Side-chain replacements in a nanobody against a DUF1876 protein

The target was a DUF1876 domain-containing protein from Pseudomonadota.

Target sequence: MPFHPYADEAATLRIGELTAENRLDRVSLHGSLDLTRDRAGLDRARRLKGLVDAALAVLEAEADRLPEAVETGGNTDSVRNPFG

Starting nanobody, numbered sequentially along the chain: EVQLVESGGGLVQPGGSLRLSCAASGFTISYLLSSWVRQAPGKGLEWIGRIALRGVTSYNPSLKSLVTISRDNSKNTLYLQMNSLRAEDTATYYCATLFLDVDTFKVVNYWGQGTTVTVSS

The predicted pose of the binder on its target:
């Protein structure tokens, strides 16, 4: 199942007790996440890295056109190069 | 089922122009990072450029004057316009898009099967 950062206002995913909520102008992270020093923590850390890498790819692809700041929360404005 | 299908390749003479298409199905291309990449026979992959959310483009500096990437959201289709083609532009051309796979939490590229462009007199 794909998650496309900043592509909709509805998609969510979870890593442990951390929830990521997609919006056009942000990816909202809320809750908590323990990156314990065990196999489960390694898995959670890898999942978090994947989420951040995907969001970062979008932000870097648009870096020249990003606003200094988004409008107040609830805004609906506002996808980079993993490729090479 | 998610698919990217490239088309528009073929034989073209040096100096000619060609527009390649990449039709997306199973997802909406309009909010996605999408790229064109090519591979000449016997060579590695060469990044051509990308188009991002809201249409921001970026190009390989060595190809920037020769190519234009665009997207038609109503047709869910990505385009690569190529001009002033040379023999060294002979390659298989691929489109690709990036997403996060929520089952594995890995950033993945979906690739098309490619369309072949041959530049020859």
């Amino acid at each position: 199942m794909p998650f496309h950062p900043y592509a909709d206002e509805a998609a969510t995913l979870r890593i442990g007790e951390l929830t990521a909520e997609n919006r056009l102008d942000r990816v909202s992270l809320h809750g908590s996440l323990d990156l314990t020093r065990d196999r489960a923590g390694l898995d959670r850390a890898r999942r978090l890295k994947g989420l951040v890498d995907a969001a970062l790819a979008v932000l870097e692809a648009e870096a020249d056109r990003l606003p200094e700041a988004v409008e107040t929360g609830g805004n609906t404005d506002s996808v980079r190069n993993p490729f090479g | 089922e998610v698919q990217l299908v490239e088309s528009g390749g073929g034989l073209v003479q040096p100096g000619g122009s060609l527009r390649l298409s990449c039709a997306a199905s199973g997802f909406t291309i309009s909010y996605l990072l999408s790229s064109w990449v090519r591979q000449a026979p016997g060579k590695g992959l060469e990044w051509i450029g990308r188009i991002a959310l809201r249409g921001v483009t970026s190009y390989n500096p060595s190809l920037k004057s020769l190519v234009t990437i665009s997207r038609d959201n109503s047709k869910n289709t990505l385009y690569l316009q190529m001009n002033s083609l040379r023999a060294e532009d002979t390659a298989t051309y691929y489109c690709a898009t990036l997403f996060l796979d929520v089952d594995t939490f890995k950033v993945v590229n979906y690739w098309g099967q490619g369309t072949t462009v041959t530049v020859s007199s």

All structures and binding outcomes here were predicted by computation, and none was measured in an experiment.

The first design, L53F + L100Y, scored below the starting nanobody, which remained the parent sequence. In CDR2, L53 had rested against target Y6 and made a backbone hydrogen bond to target E62. In CDR3, L100 had paired its backbone with target F3 while lying among target F3, G50, L51 and A54. With both leucines turned aromatic, the nanobody could not be placed reliably. A tyrosine hydroxyl may be unwelcome in such nonpolar surroundings, but either replacement could have been responsible.

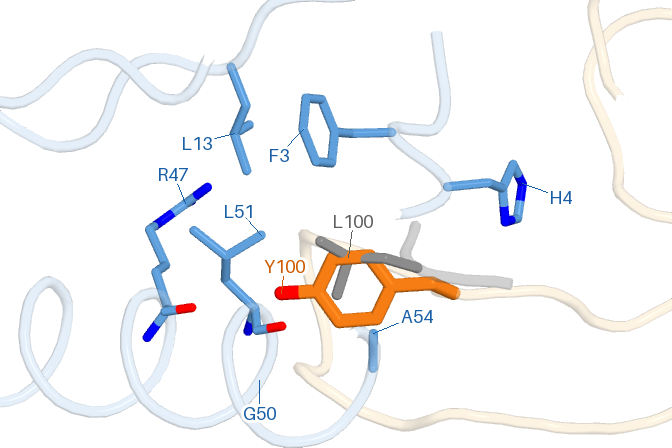
L100Y near target F3, L13, G50, L51 and A54, with the old side chain in gray, the new one in orange and target residues in blue. Dashes in these pictures mark polar contacts in a single prediction; some don't hold up in repeat predictions, and the text doesn't count them.

L32Y + T97W + F99T was also a poorer predicted binder. Binder L32 and F99 had both touched target H4, with F99 reaching P2 as well, whereas T97 had no consistent partner. No dependable binding geometry emerged, so the contacts could not show which replacement did the harm.

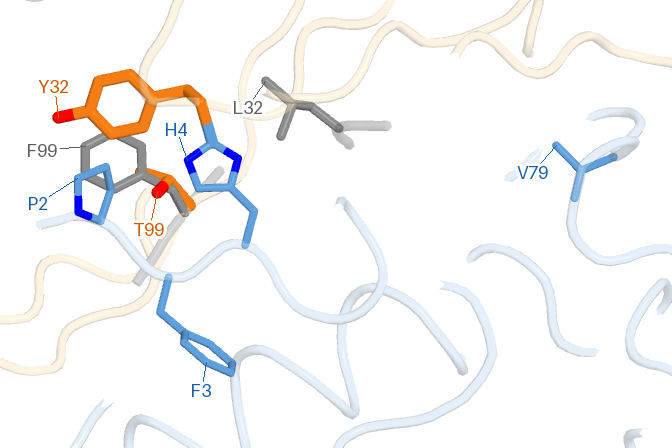
F99T and L32Y beside target P2, F3 and H4.

Y31H + L98I + F105S scored below the parent sequence. Binder Y31 had met target A7 and L24, L98 had met target A57, and F105 had covered target L13, I15 and R47. The new design's position on the target was uncertain. Serine offers almost none of the hydrophobic surface of a phenyl ring, which made F105S a plausible cause, though it was not tested alone.

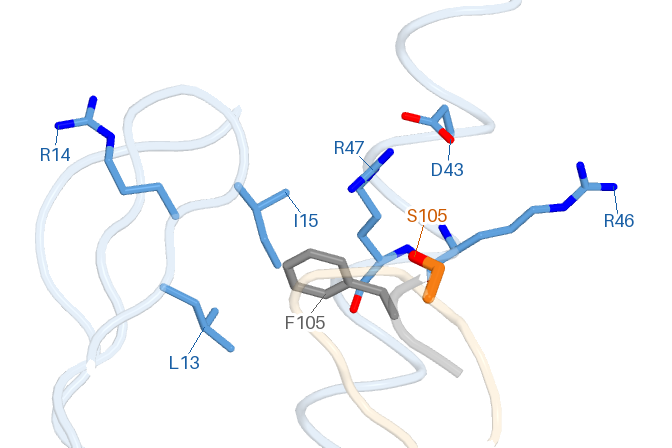
F105S, overlaid on the parent's pose, with target L13, I15 and R47.

A52L + L100H + N109M gave a poorer predicted binder. The small binder residue A52 had sat against target A61 and E62, while N109 had no regular contact. Leucine might have crowded that helix, and histidine brought polarity to the nonpolar site of binder L100. Both ideas remained guesses, because the complex had no well-defined arrangement.

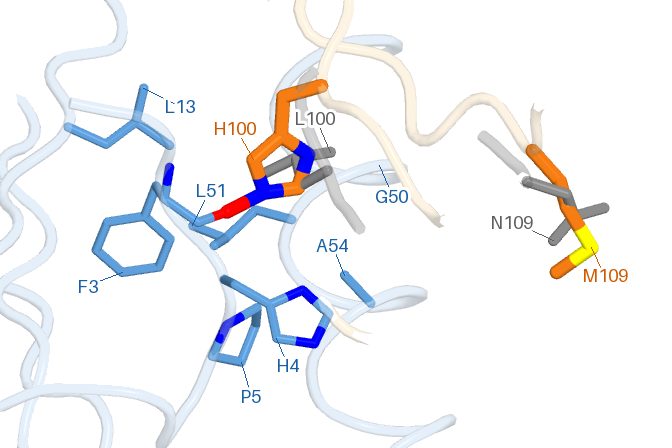
L100H and N109M with target F3, H4, P5, L51 and A54.

The design carrying L32A + L53F + F105P scored below the parent sequence. It altered the residues facing target H4, Y6 and the L13, I15 and R47 patch all at once, and it found no convincing place to dock. Proline both removed an aromatic ring and restricted the CDR3 backbone, but its effect could not be separated from the others.

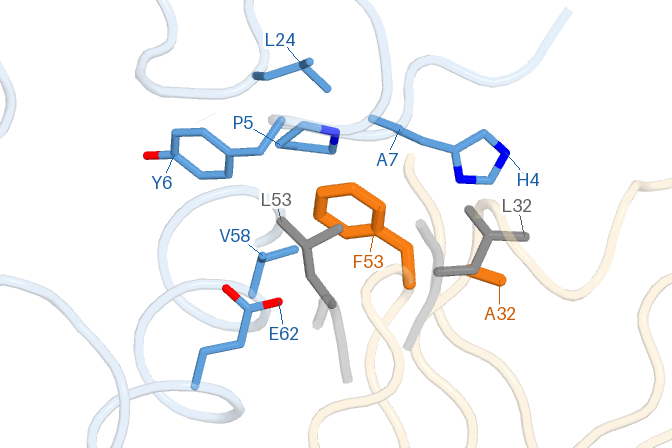
L53F and L32A near target H4, Y6, A7 and E62.

L32V + F105W scored above the starting nanobody and became the parent sequence. Binder V32 kept the contact with target H4, and W105 covered the same target L13, I15 and R47 as phenylalanine had. Nearby, binder V102 shifted from target F3 to L13. The broader indole may have covered this patch more fully, although the shorter valine could also have contributed.

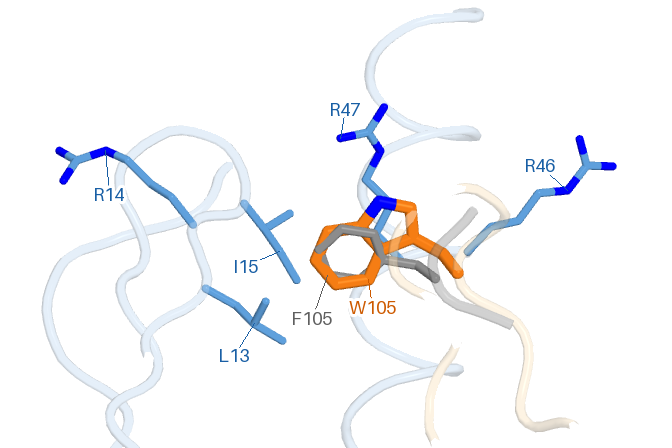
F105W against target L13, I15 and R47.

R50W alone made a poorer predicted binder and was dropped. Tryptophan touched target A61 just as arginine had, and binder S58 gained a hydrogen bond to the backbone of that alanine. However, binder L53 lost its contact with target V58, and binder R54 lost its backbone hydrogen bond to target E62. The rigid ring probably nudged CDR2 out of its seat on the helix.

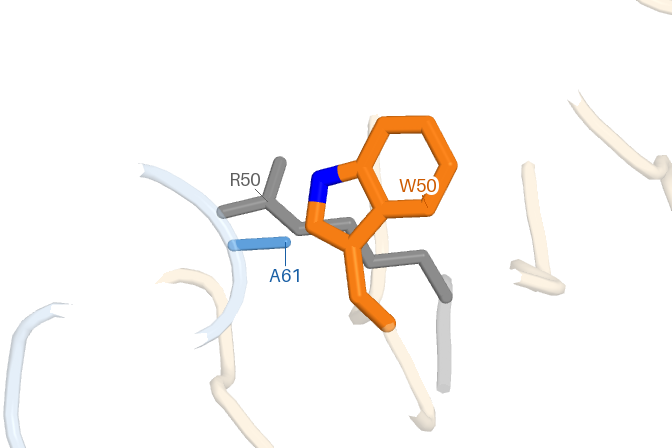
R50W next to target A61.

R50L + V56N + L100I scored far below the parent sequence. Binder R50 and V56 had lain along target A61, E62 and R65, while L100 had held target F3, G50 and L51. The prediction no longer settled on a trustworthy complex. Disturbing CDR2 and CDR3 together may explain the size of the fall, and even isoleucine need not be a harmless substitute for leucine, since it branches closer to the backbone.

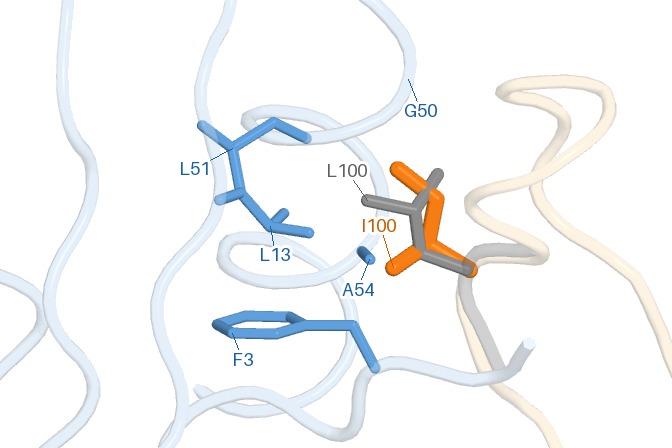
L100I among target F3, L13, G50, L51 and A54.

L53K + W105Q was a much poorer predicted binder. Binder L53 had been tucked against target Y6 and V58, and W105 against target L13, I15 and R47. Afterward, no orientation could be assigned with confidence. The likely reason was that two largely hydrophobic patches now faced charged or polar groups, which are costly to remove from water.

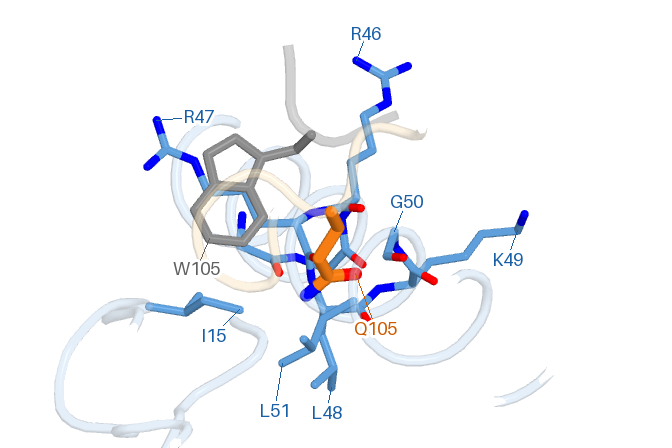
W105Q, overlaid on the parent's pose, with target I15, R47 and L51.

The single replacement R54L scored above the parent sequence and was carried forward. Arginine had contributed only a backbone hydrogen bond to target E62, with no salt bridge despite the opposite charges. Leucine kept that bond, added another from its backbone to target R65, and lay against E62. It probably helped by covering the aliphatic part of the glutamate, and perhaps by removing a positive charge near R65.

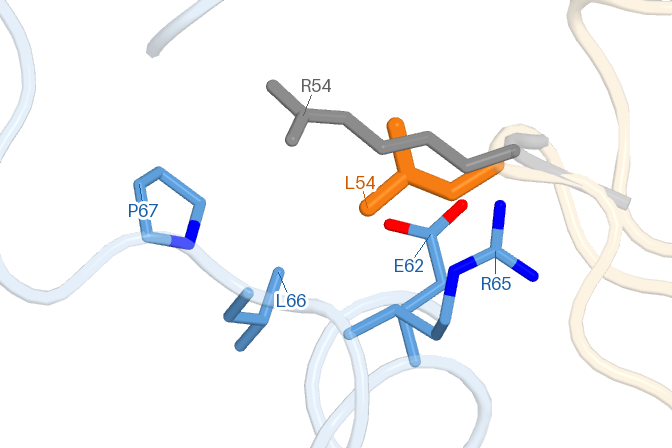
R54L beside target E62 and R65.

W105F, on its own, was a poorer predicted binder, so tryptophan stayed. Both rings reached target L13, I15 and R47, and the differences appeared elsewhere in CDR3. Binder L100 and V102 gained contacts with target A54 and P2, respectively, but L100 lost its backbone pairing with target F3, and both V102 and D103 lost hydrogen bonds to the backbone of target M1. In this background, the larger ring seemed to influence how the whole loop sat.

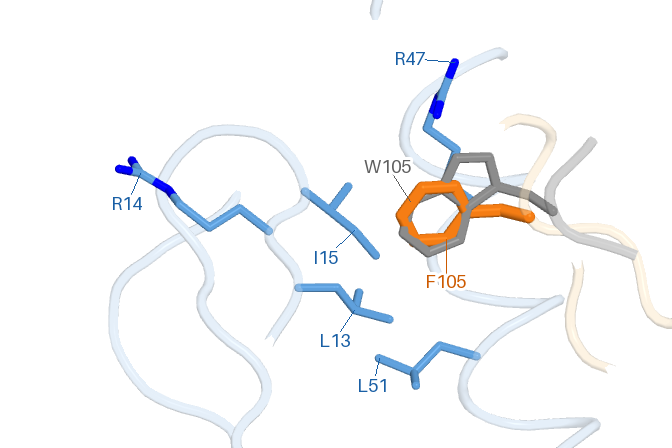
W105F with target L13, I15, R47 and L51.

F99Q produced a better predicted binder and joined the parent sequence. Phenylalanine had leaned on target P2 and H4, whereas glutamine only grazed H4. Binder V56 also lost contact with target E62, and L100 lost both its packing and its backbone bond with target F3. These losses did not explain the improvement. A polar side chain may simply have suited a partly exposed position.

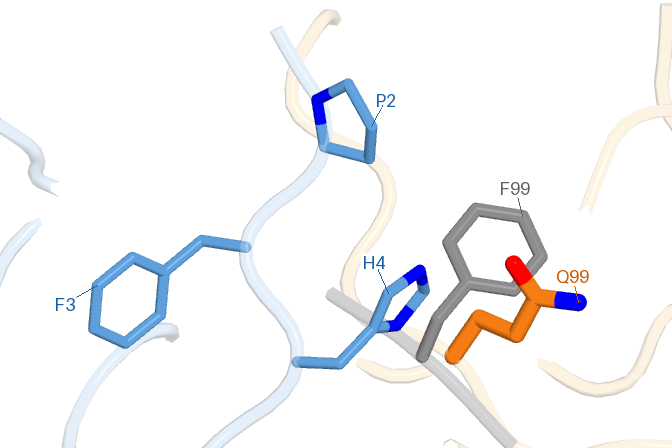
F99Q near target P2, F3 and H4.

Y31D + L33I + W105F scored above the parent sequence, and all three replacements were kept. Binder D31 touched target H4 and A7 as tyrosine had, and F105 retained the partners of tryptophan. Binder I33 added target V58 to the existing contacts with A57 and A61. Elsewhere, binder V56, Q99 and L100 settled against target E62, H4 and L51, respectively. Since W105F alone had been unfavorable, the gain plausibly came from CDR1, though the arrival of Q99 might have changed which ring was preferred.

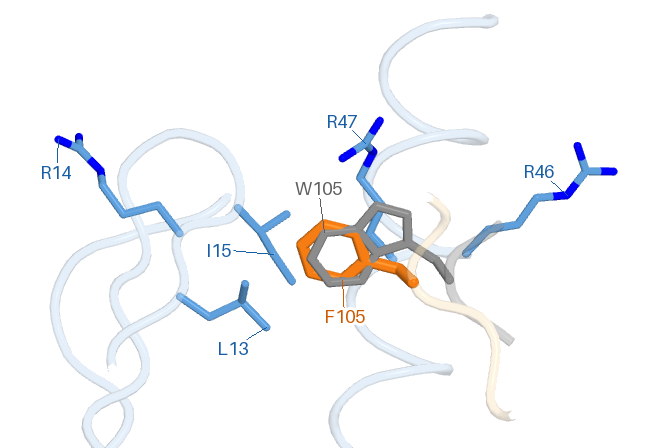
W105F alongside target L13, R14, I15 and R47.

With L53M + F105L, the design was a poorer predicted binder, and the parent sequence stood. Binder M53 preserved the contacts with target Y6, A7 and V58 and the backbone bond to E62, while L105 still reached target L13, I15 and R47. Binder D103 gained a backbone hydrogen bond to target R47, but V102 came away from target L13. With so few partners changed, the cost may have lain in fit, as methionine is more flexible than leucine and leucine lacks a flat aromatic face.

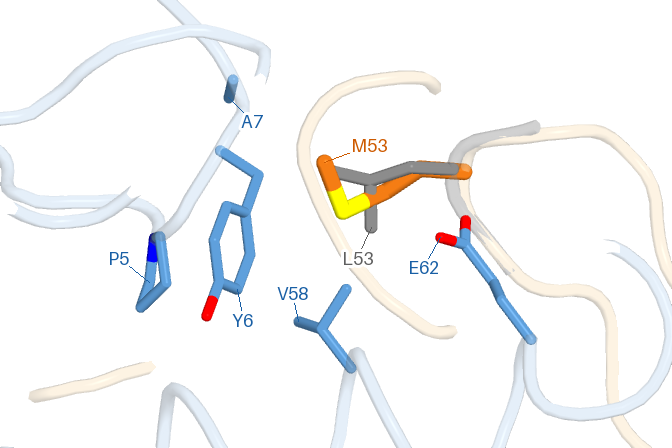
L53M among target Y6, A7, V58 and E62.

I33L + R50S + V56L scored below the parent sequence. Binder L33 kept target A61 but gave up A57 and V58, and S50 no longer held the contact that arginine had made with A61. Binder L56 retained target E62 and R65, although L54 stopped packing against E62. Thinner coverage of the target helix was the likely cause.

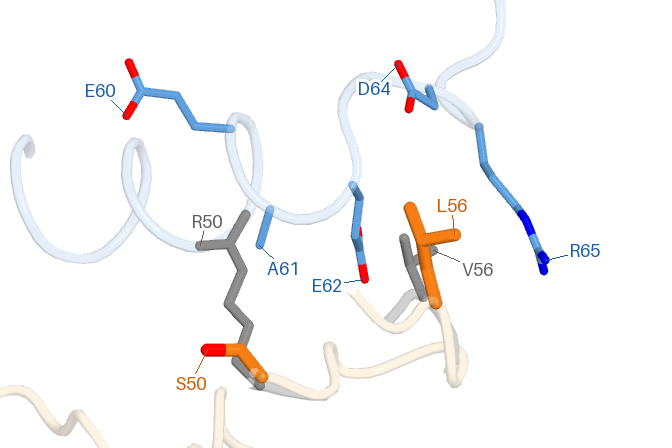
V56L and R50S with target A61, E62 and R65.

I33V + R50E + L98D was a far poorer predicted binder. Binder I33 had spanned target A57, V58 and A61, R50 had touched A61, and L98 had just brushed A57. The new complex was too uncertain for its contacts to be read. Two added carboxylates may have been repelled by a target helix that already carries D53, E60 and E62, while valine offered less hydrophobic surface.

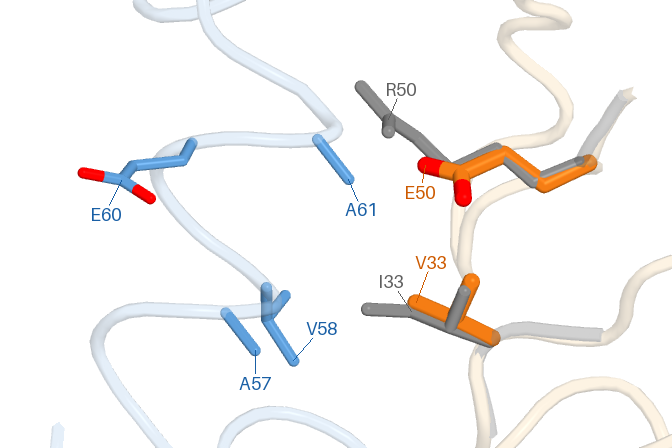
I33V and R50E, overlaid on the parent's pose, with target A57, V58, E60 and A61.

L100F scored about level with the parent sequence and was not adopted. Leucine had touched target L51 and A54, and phenylalanine extended this to F3, L13 and G50. The wider contact brought no clear advantage, but it showed that a ring could fit here. Size alone was therefore an unlikely explanation for the earlier designs with tyrosine or histidine at this position.

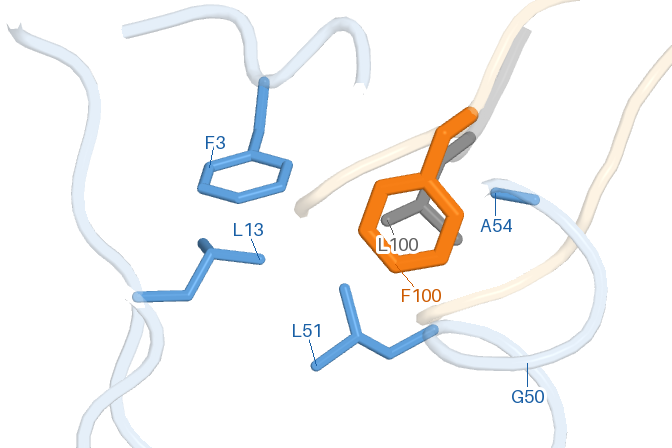
L100F among target F3, L13, G50, L51 and A54.

The best design overall carried Y31D + L32V + L33I + R54L + F99Q, with position 105 back at its original phenylalanine. It was a far better predicted binder than the start, and its interface was modelled with confidence.

Final sequence: EVQLVESGGGLVQPGGSLRLSCAASGFTISDVISSWVRQAPGKGLEWIGRIALLGVTSYNPSLKSLVTISRDNSKNTLYLQMNSLRAEDTATYYCATLQLDVDTFKVVNYWGQGTTVTVSS

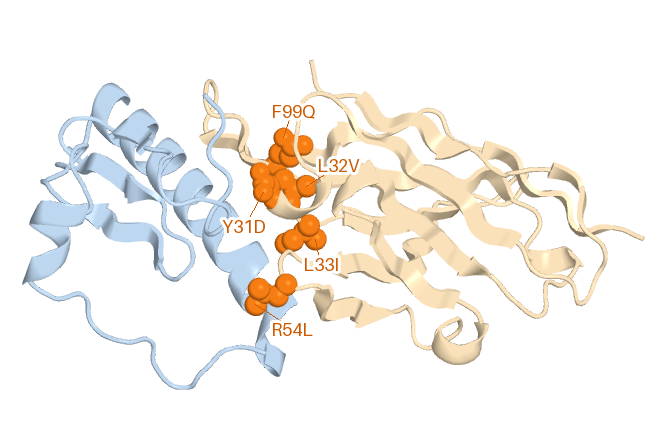
The whole final complex, with the target in pale blue, the nanobody in pale orange and the side chains that differ from the start as orange spheres.

Along the target helix, the predictions favored mainly aliphatic side chains: binder I33 on target A57, V58 and A61, binder L53 between target Y6, A7 and V58, and binder A52, L54 and V56 around target E62, which also took backbone hydrogen bonds from positions 53 and 54. Arginine remained the choice at binder position 50, where every design that replaced it scored lower. Near target H4, binder D31, V32 and Q99 sufficed in place of larger residues. Of the final replacements, only R54L and F99Q were shown to help individually.

In CDR3, the predictions favored leucine or phenylalanine at position 100, facing target L51 and A54, and an aromatic ring at 105, facing target L13, I15 and R47, with binder V102 and V107 adding nonpolar contacts alongside. They disfavored tryptophan at binder position 50 and, on the weaker evidence of combined replacements, polar or charged side chains at 53, 100 and 105, proline at 105, and new acidic residues facing the target helix.